Variants of a helical minibinder against an EVE domain-containing protein

The starting design was an 81-residue minibinder that rested two helices against an EVE domain-containing protein, on a site made largely of loops and strands. All structures and binding changes described here were computed, and none was measured.

Target: MNKQMVNYWLAKQEPSGPRGYNFSTLQKEKTTVWDGVHNNLALKHMRSMKKGDQILYYHTGDERQAVGIMTVTSEPYPNPNEDNERFIVVDVKFKKRLKKSVSLEQMKQEKSFKDWELLRIGRLSVMPVPKNIWDKIIKLSQ

Starting design: DRPLIRKARRVREQLITAMERGDPAALGLAERYVFLVGLLVEIYEEKARRDDARYGAYLRFFRRMLRRARRHLADARRAAQ

Folding the sequences together gives this model.
């Protein structure tokens, strides 16, 4: 039997303020809905997510770092809070806090990351993480 | 129940703006937001009781929305102290 392939993603979130939701809050609450994404490329990426996929939780603002991992727990579905069904959401759950956060500055030092969407497309809030990049980020976080 | 959802969205937008500005109106807006989202949860609890396969995911969605609304209310109360 072929094992189901797990895909890897990164999702950006403000950690503080009225629009904020930091990773410690997700850890405490266990689950949430990843909503409010309006960029078409980010929505395209979200439509490709499957249950069991893993997502790096990335704090924006002054932090600019990956802090932990969450798991996708639903298929994508229309945001009930939006009139237009193109705006989709996924359910997620806390998986793990990184031992060491991995900063954007650290990521920029990795030459193999130069073509990765995080470094190429500054306004993109959801993107795939190639397995080699995922593994390097995990190694840096130990 | 689109009209109630849209009303809750408008109140949320007003609440977020008030919180960003430090406007004391944030407390009343947070109270109203919790109330409106609570009504949505009650509506979807009844719908899911009758048809969980269709409405169960939406009920979970609005329960999470209520949790977020209550966090805003707690924040607004602390700011008003």
């Amino acid at each position: 039997m072929n094992k189901q392939m797990v895909n890897y993603w990164l999702a950006k979130q403000e950690p503080s303020g009225p629009r904020g939701y930091n990773f410690s809050t997700l850890q405490k609450e266990k689950t949430t809905v990843w909503d409010g994404v309006h960029n078409n490329l980010a929505l395209k990426h979200m439509r490709s997510m499957k249950k069991g996929d893993q997502i790096l939780y990335y704090h924006t603002g002054d932090e600019r770092q990956a802090v932990g991992i969450m798991t996708v727990t639903s298929e994508p579905y229309p945001n009930p809070n939006e009139d237009n069904e193109r705006f989709i959401v996924v359910d997620v759950k806390f998986k793990k806090r990184l031992k060491k956060s991995v900063s954007l500055e650290q990521m920029k030092q990795e030459k193999s990351f130069k073509d990765w969407e995080l470094l190429r497309i500054g306004r993109l809030s959801v993107m795939p993480v190639p397995k080699n990049i995922w593994d390097k980020i995990i190694k840096l976080s130990q | 129940d689109r009209p109630l959802i849209r009303k809750a969205r408008r109140v949320r937008e007003q609440l977020i703006t008030a919180m960003e500005r430090g406007d004391p109106a944030a407390l009343g807006l947070a109270e109203r937001y919790v109330f409106l989202v609570g009504l949505l949860v009650e509506i979807y609890e009844e719908k899911a009781r009758r048809d969980d396969a269709r409405y169960g995911a939406y009920l979970r969605f609005f329960r999470r929305m209520l949790r977020r609304a209550r966090r805003h209310l707690a924040d607004a109360r602390r700011a008003a102290q």

Binder helix 1 stretched from the target's P80–D83 loop to target P18 and R19. Helix 3 laid Y58, F61 and F62 around target P80, and its arginines paired with the target's E29, D35 and D91.

Round 1 made R6N and E20P, after which the predicted affinity was lower than that of the start. Binder R6 had formed a salt bridge with target D83, and E20 another with target R19. N6 only grazed D83, while P20 retained just the packing on target P18. Proline can also disturb a helix, but the effects of the two edits could not be separated.

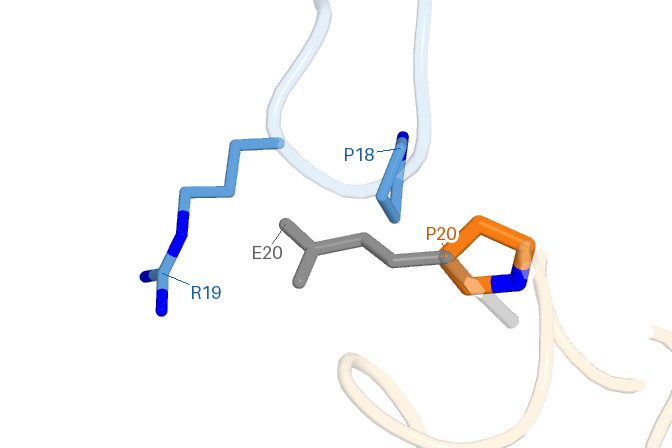
E20P beside target P18 and R19, with the old side chain in gray, the new one in orange and target residues in blue. Only one of the repeated predictions is pictured each time, with dashes for its possible hydrogen bonds; some don't hold up in repeat predictions, and the text doesn't count them.

Round 2 modeled R9V, which appeared to enhance binding greatly. Binder R9 had hydrogen-bonded to the backbone of target N81 and paired with E82, whereas valine simply packed against N81. The loss of polar contacts does not explain the gain, though a compact side chain may fit against this loop more easily than a long, charged one. R9V was carried forward.

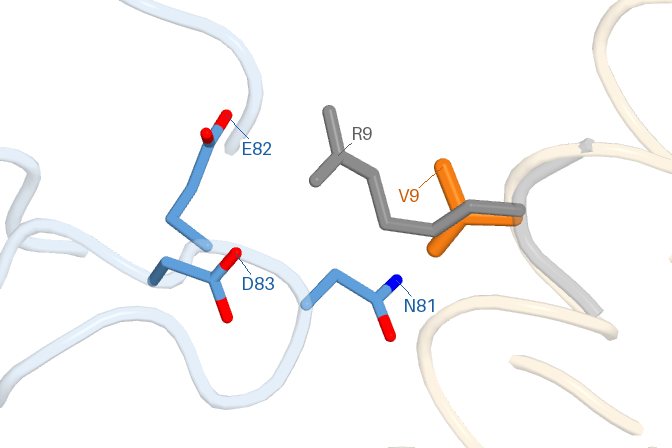
R9V beside target N81, E82 and D83.

Where F61L was made, in round 3, the predicted affinity fell steeply. The phenylalanine had lain against target V33, N79, P80 and N81, while leucine held only V33 and P80. The broad ring probably spanned the space between strand and loop as the smaller side chain could not.

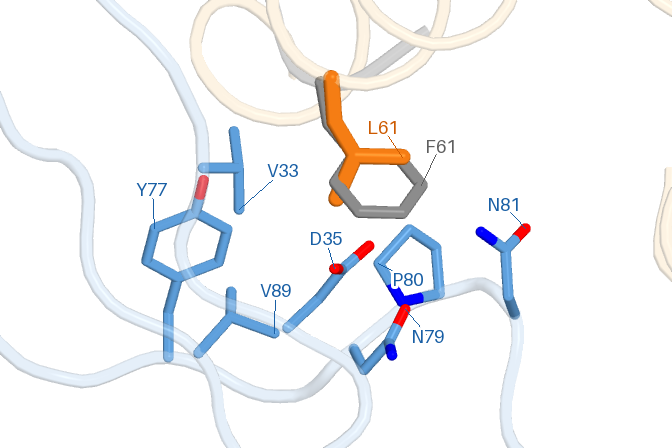
F61L among target V33, Y77, N79, P80 and N81.

With E20R in place in round 4, the binder was predicted to underperform the running best. Packing on target P18 remained, but the salt bridge to target R19 gave way to two neighboring positive charges, which likely repelled each other.

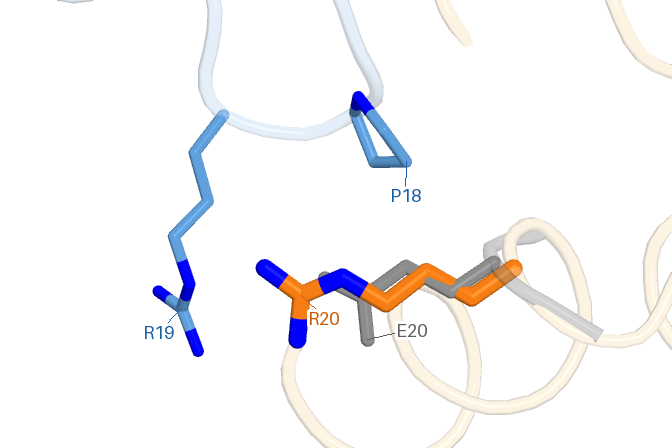
E20R beside target P18 and R19.

In round 5, R68Y yielded a binder expected to grip the target far less firmly than the running best. Binder R68 had paired with target D35 and hydrogen-bonded to the backbone of V33. Tyrosine bonded instead to the backbone of target P18, apparently a poor exchange for a positive charge next to the aspartate.

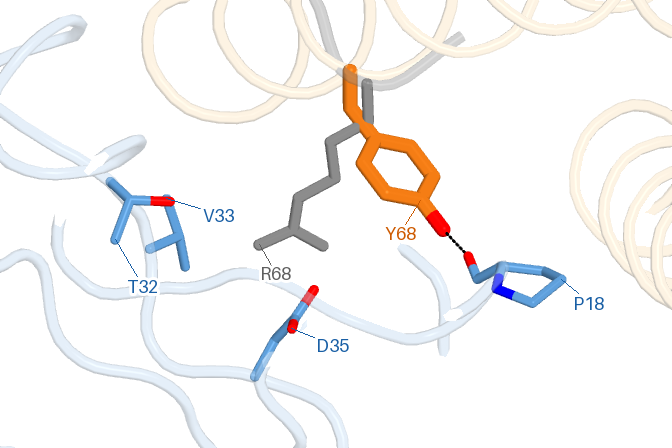
R68Y with target P18, T32, V33 and D35.

After R60H and F61M in round 6, the computed affinity was much lower. Binder position 60 lost only a marginal contact with target D91. Methionine at 61 touched target V33, Y77 and P80 but gave up N79 and N81, and binder R64 and R67 also lost contacts. The resemblance to F61L suggests that removing the ring mattered, although neither edit was tested alone.

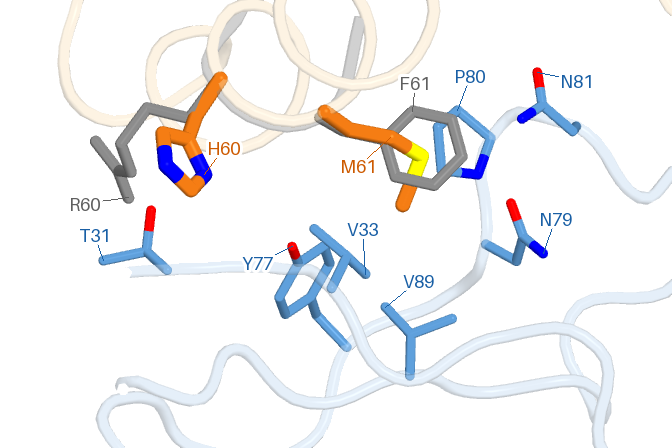
F61M and R60H with target T31, V33, Y77 and N79–N81.

The edit modeled in round 7 was F62V, and it appeared to impair binding severely. Binder F62 had packed against target P80, whereas valine made no lasting contact. Binder R2 and V9 also lost contacts with the same loop, so this ring may have helped to seat both helices.

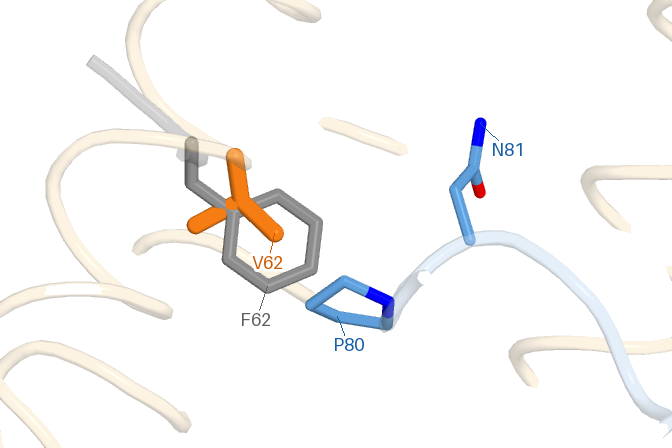
F62V beside target P80 and N81.

Where I16L and M65Q were made, in round 8, the predicted affinity was preserved. Leucine covered target P18 and R19 as isoleucine had, and binder position 65 only brushed the target with either side chain. The running best stayed as it was.

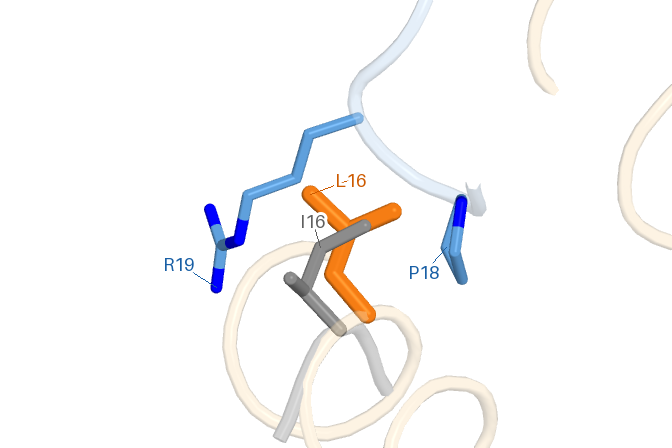
I16L beside target P18 and R19.

With E20T in round 9, the binder matched the running best in predicted binding and did not replace it. Threonine lost the salt bridge to target R19 and scarcely reached P18. That bridge thus seemed dispensable, which suggests that E20R had suffered mainly from its added positive charge.

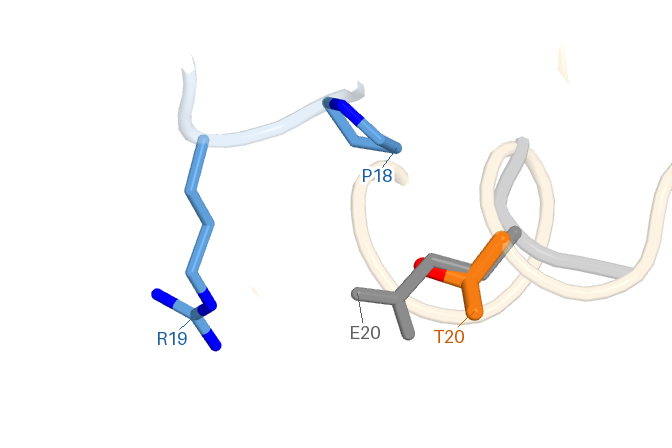
E20T beside target P18 and R19.

Y58I, in round 10, gave a binder expected to hold the target just as firmly. Tyrosine had rested on target Y77 and P80, and isoleucine kept only P80, implying that this ring contributed little. The edit was not retained.

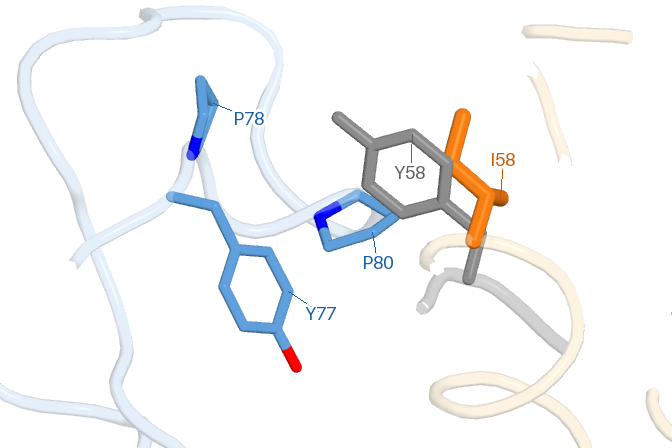
Y58I beside target Y77, P78 and P80.

After F61I in round 11, the predicted affinity was lower. Isoleucine packed against target V33, Y77 and P80 but, like leucine and methionine, missed N79 and N81. Hydrophobic character alone seemed insufficient at this position.

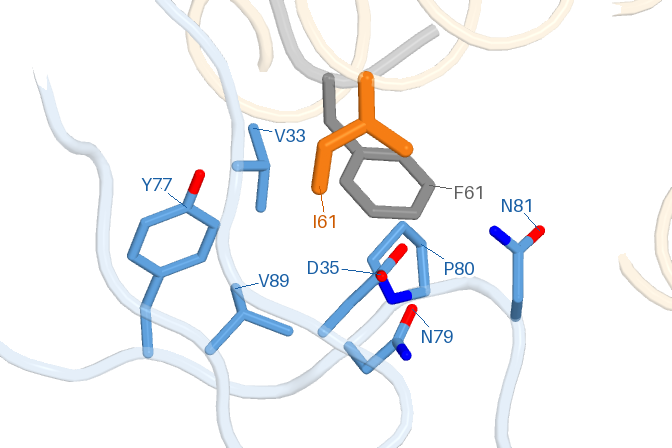
F61I among target V33, Y77, N79, P80 and N81.

Round 12 modeled Y58P with R64H, and the pair appeared to enhance binding. Proline kept only a glancing contact with target P80, while neighboring binder A57 settled onto Y77. Histidine gave up the salt bridge from R64 to target D91 and lay along target T31, T32 and V33. Binder R60 took over the pairing with D91, and R67 gained a hydrogen bond to the backbone of target E29. Helix 3 may have found a better seat, but neither edit could be credited alone. Both were carried forward with R9V.

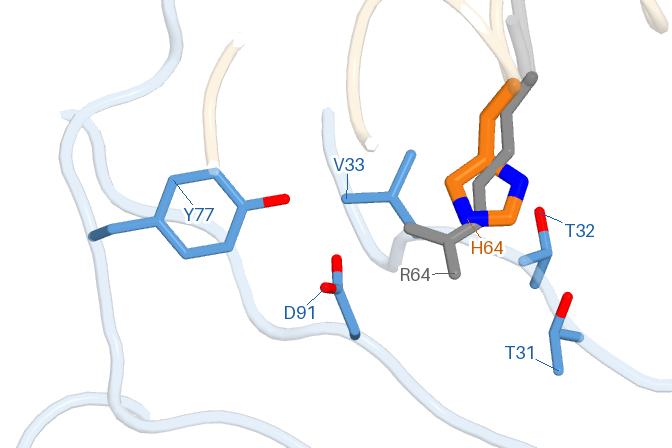
R64H with target T31, T32, V33, Y77 and D91.

Where R71N was made, in round 13, the computed affinity held steady. Arginine had lain against target Y21 and paired with E29. Asparagine kept a hydrogen bond to E29, which may have been enough. The running best was unchanged.

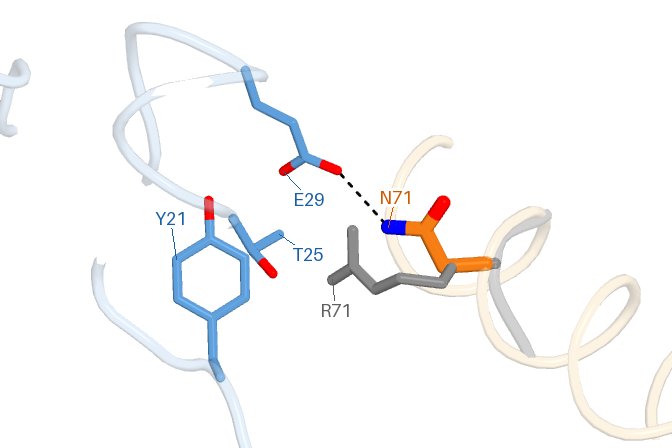
R71N beside target Y21, T25 and E29.

With F61P in round 14, the binder was predicted to fall short of the running best. Proline contacted target V33, Y77 and P80, again leaving N79 and N81 uncovered by this position. It may also have strained the helix.

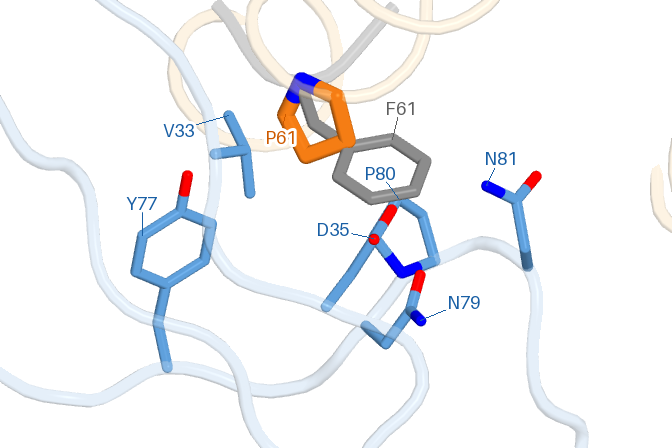
F61P among target V33, Y77, N79, P80 and N81.

In round 15, R67M yielded a binder modeled to grip as firmly as the running best. Methionine lost the salt bridge to target E29 and the backbone hydrogen bonds to E29 and T31, yet still lay against E29. Packing may therefore have mattered more here than charge. The edit was not kept.

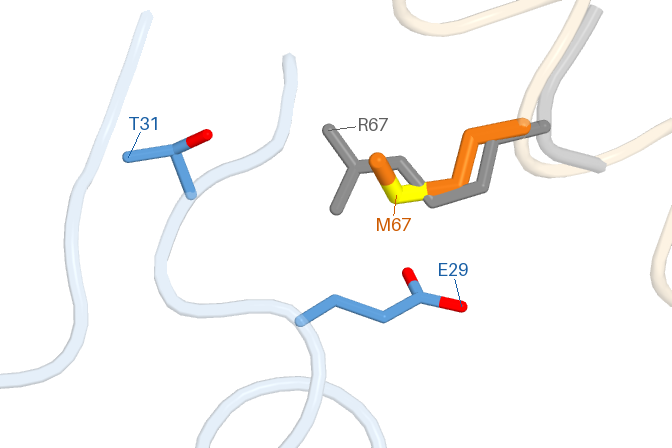
R67M beside target E29 and T31.

After R6H and A57E in round 16, the predicted affinity was about the same. Histidine replaced the salt bridge to target D83 with a hydrogen bond, and glutamate rested on target Y77 as alanine had. Both positions kept their partners, which may explain the tie, and neither edit was adopted.

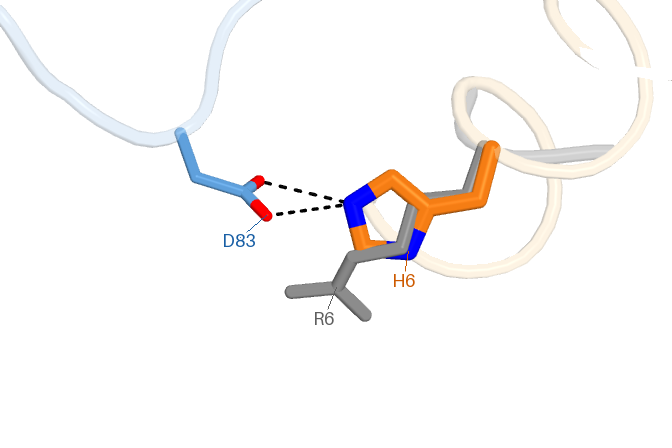
R6H beside target D83.

Round 17 modeled R2K and I16V, which appeared to leave binding unaffected. Lysine lost the arginine's salt bridge to target D83 and its hydrogen bond to the P80 backbone, while valine kept target R19 but released P18. These contacts seemed to contribute little, and the running best stood.

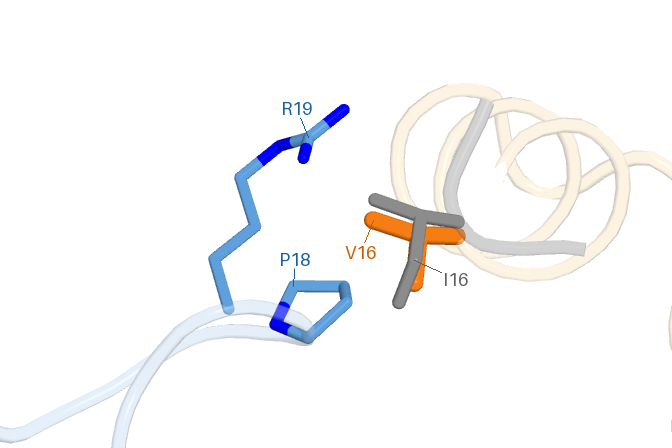
I16V beside target P18 and R19.

Where R6F and E20F were made, in round 18, the expected affinity was maintained, and the running best stayed in place. Binder F6 had no stable target contact, while F20 lay on target P18 and R19. The same two salt bridges had disappeared in round 1, so that decline may have reflected the particular replacements, perhaps the helical proline.

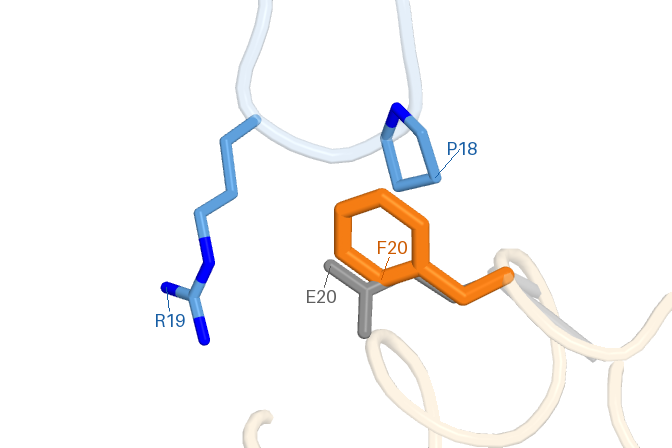
E20F beside target P18 and R19.

The best design overall carried R9V, Y58P and R64H. It had a confidently modeled interface and was predicted to bind far better than the start.

Final design: DRPLIRKAVRVREQLITAMERGDPAALGLAERYVFLVGLLVEIYEEKARRDDARYGAPLRFFRHMLRRARRHLADARRAAQ

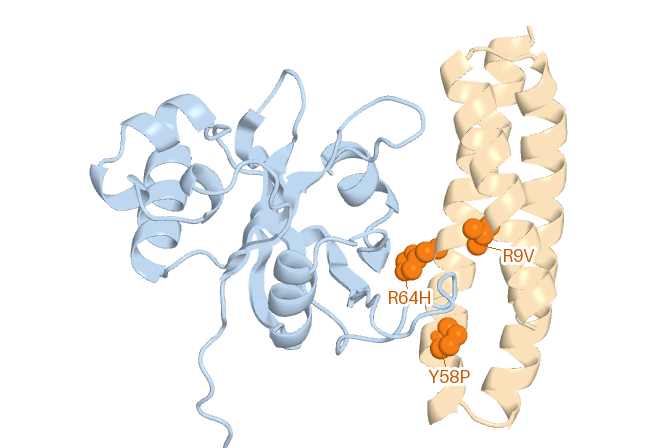
The final complex, with the target in pale blue, the binder in pale orange and the side chains that differ from the start as orange spheres.

For this target, the predictions favor an interface carried by three positions on binder helix 3: phenylalanine at 61 spanning target V33 and N79–N81, phenylalanine at 62 against target P80, and arginine at 68 pairing with target D35. They also favor a compact valine over arginine at binder position 9, against target N81, and histidine at 64 along target T31–V33 when combined with proline at 58. Binder positions 2, 6, 16, 20, 57, 65, 67 and 71 each tolerated at least one replacement, often despite losing a salt bridge. The predictions argue against non-aromatic side chains at 61, a small one at 62, tyrosine in place of the charge at 68, and a positive charge, or possibly proline, at 20 beside target R19.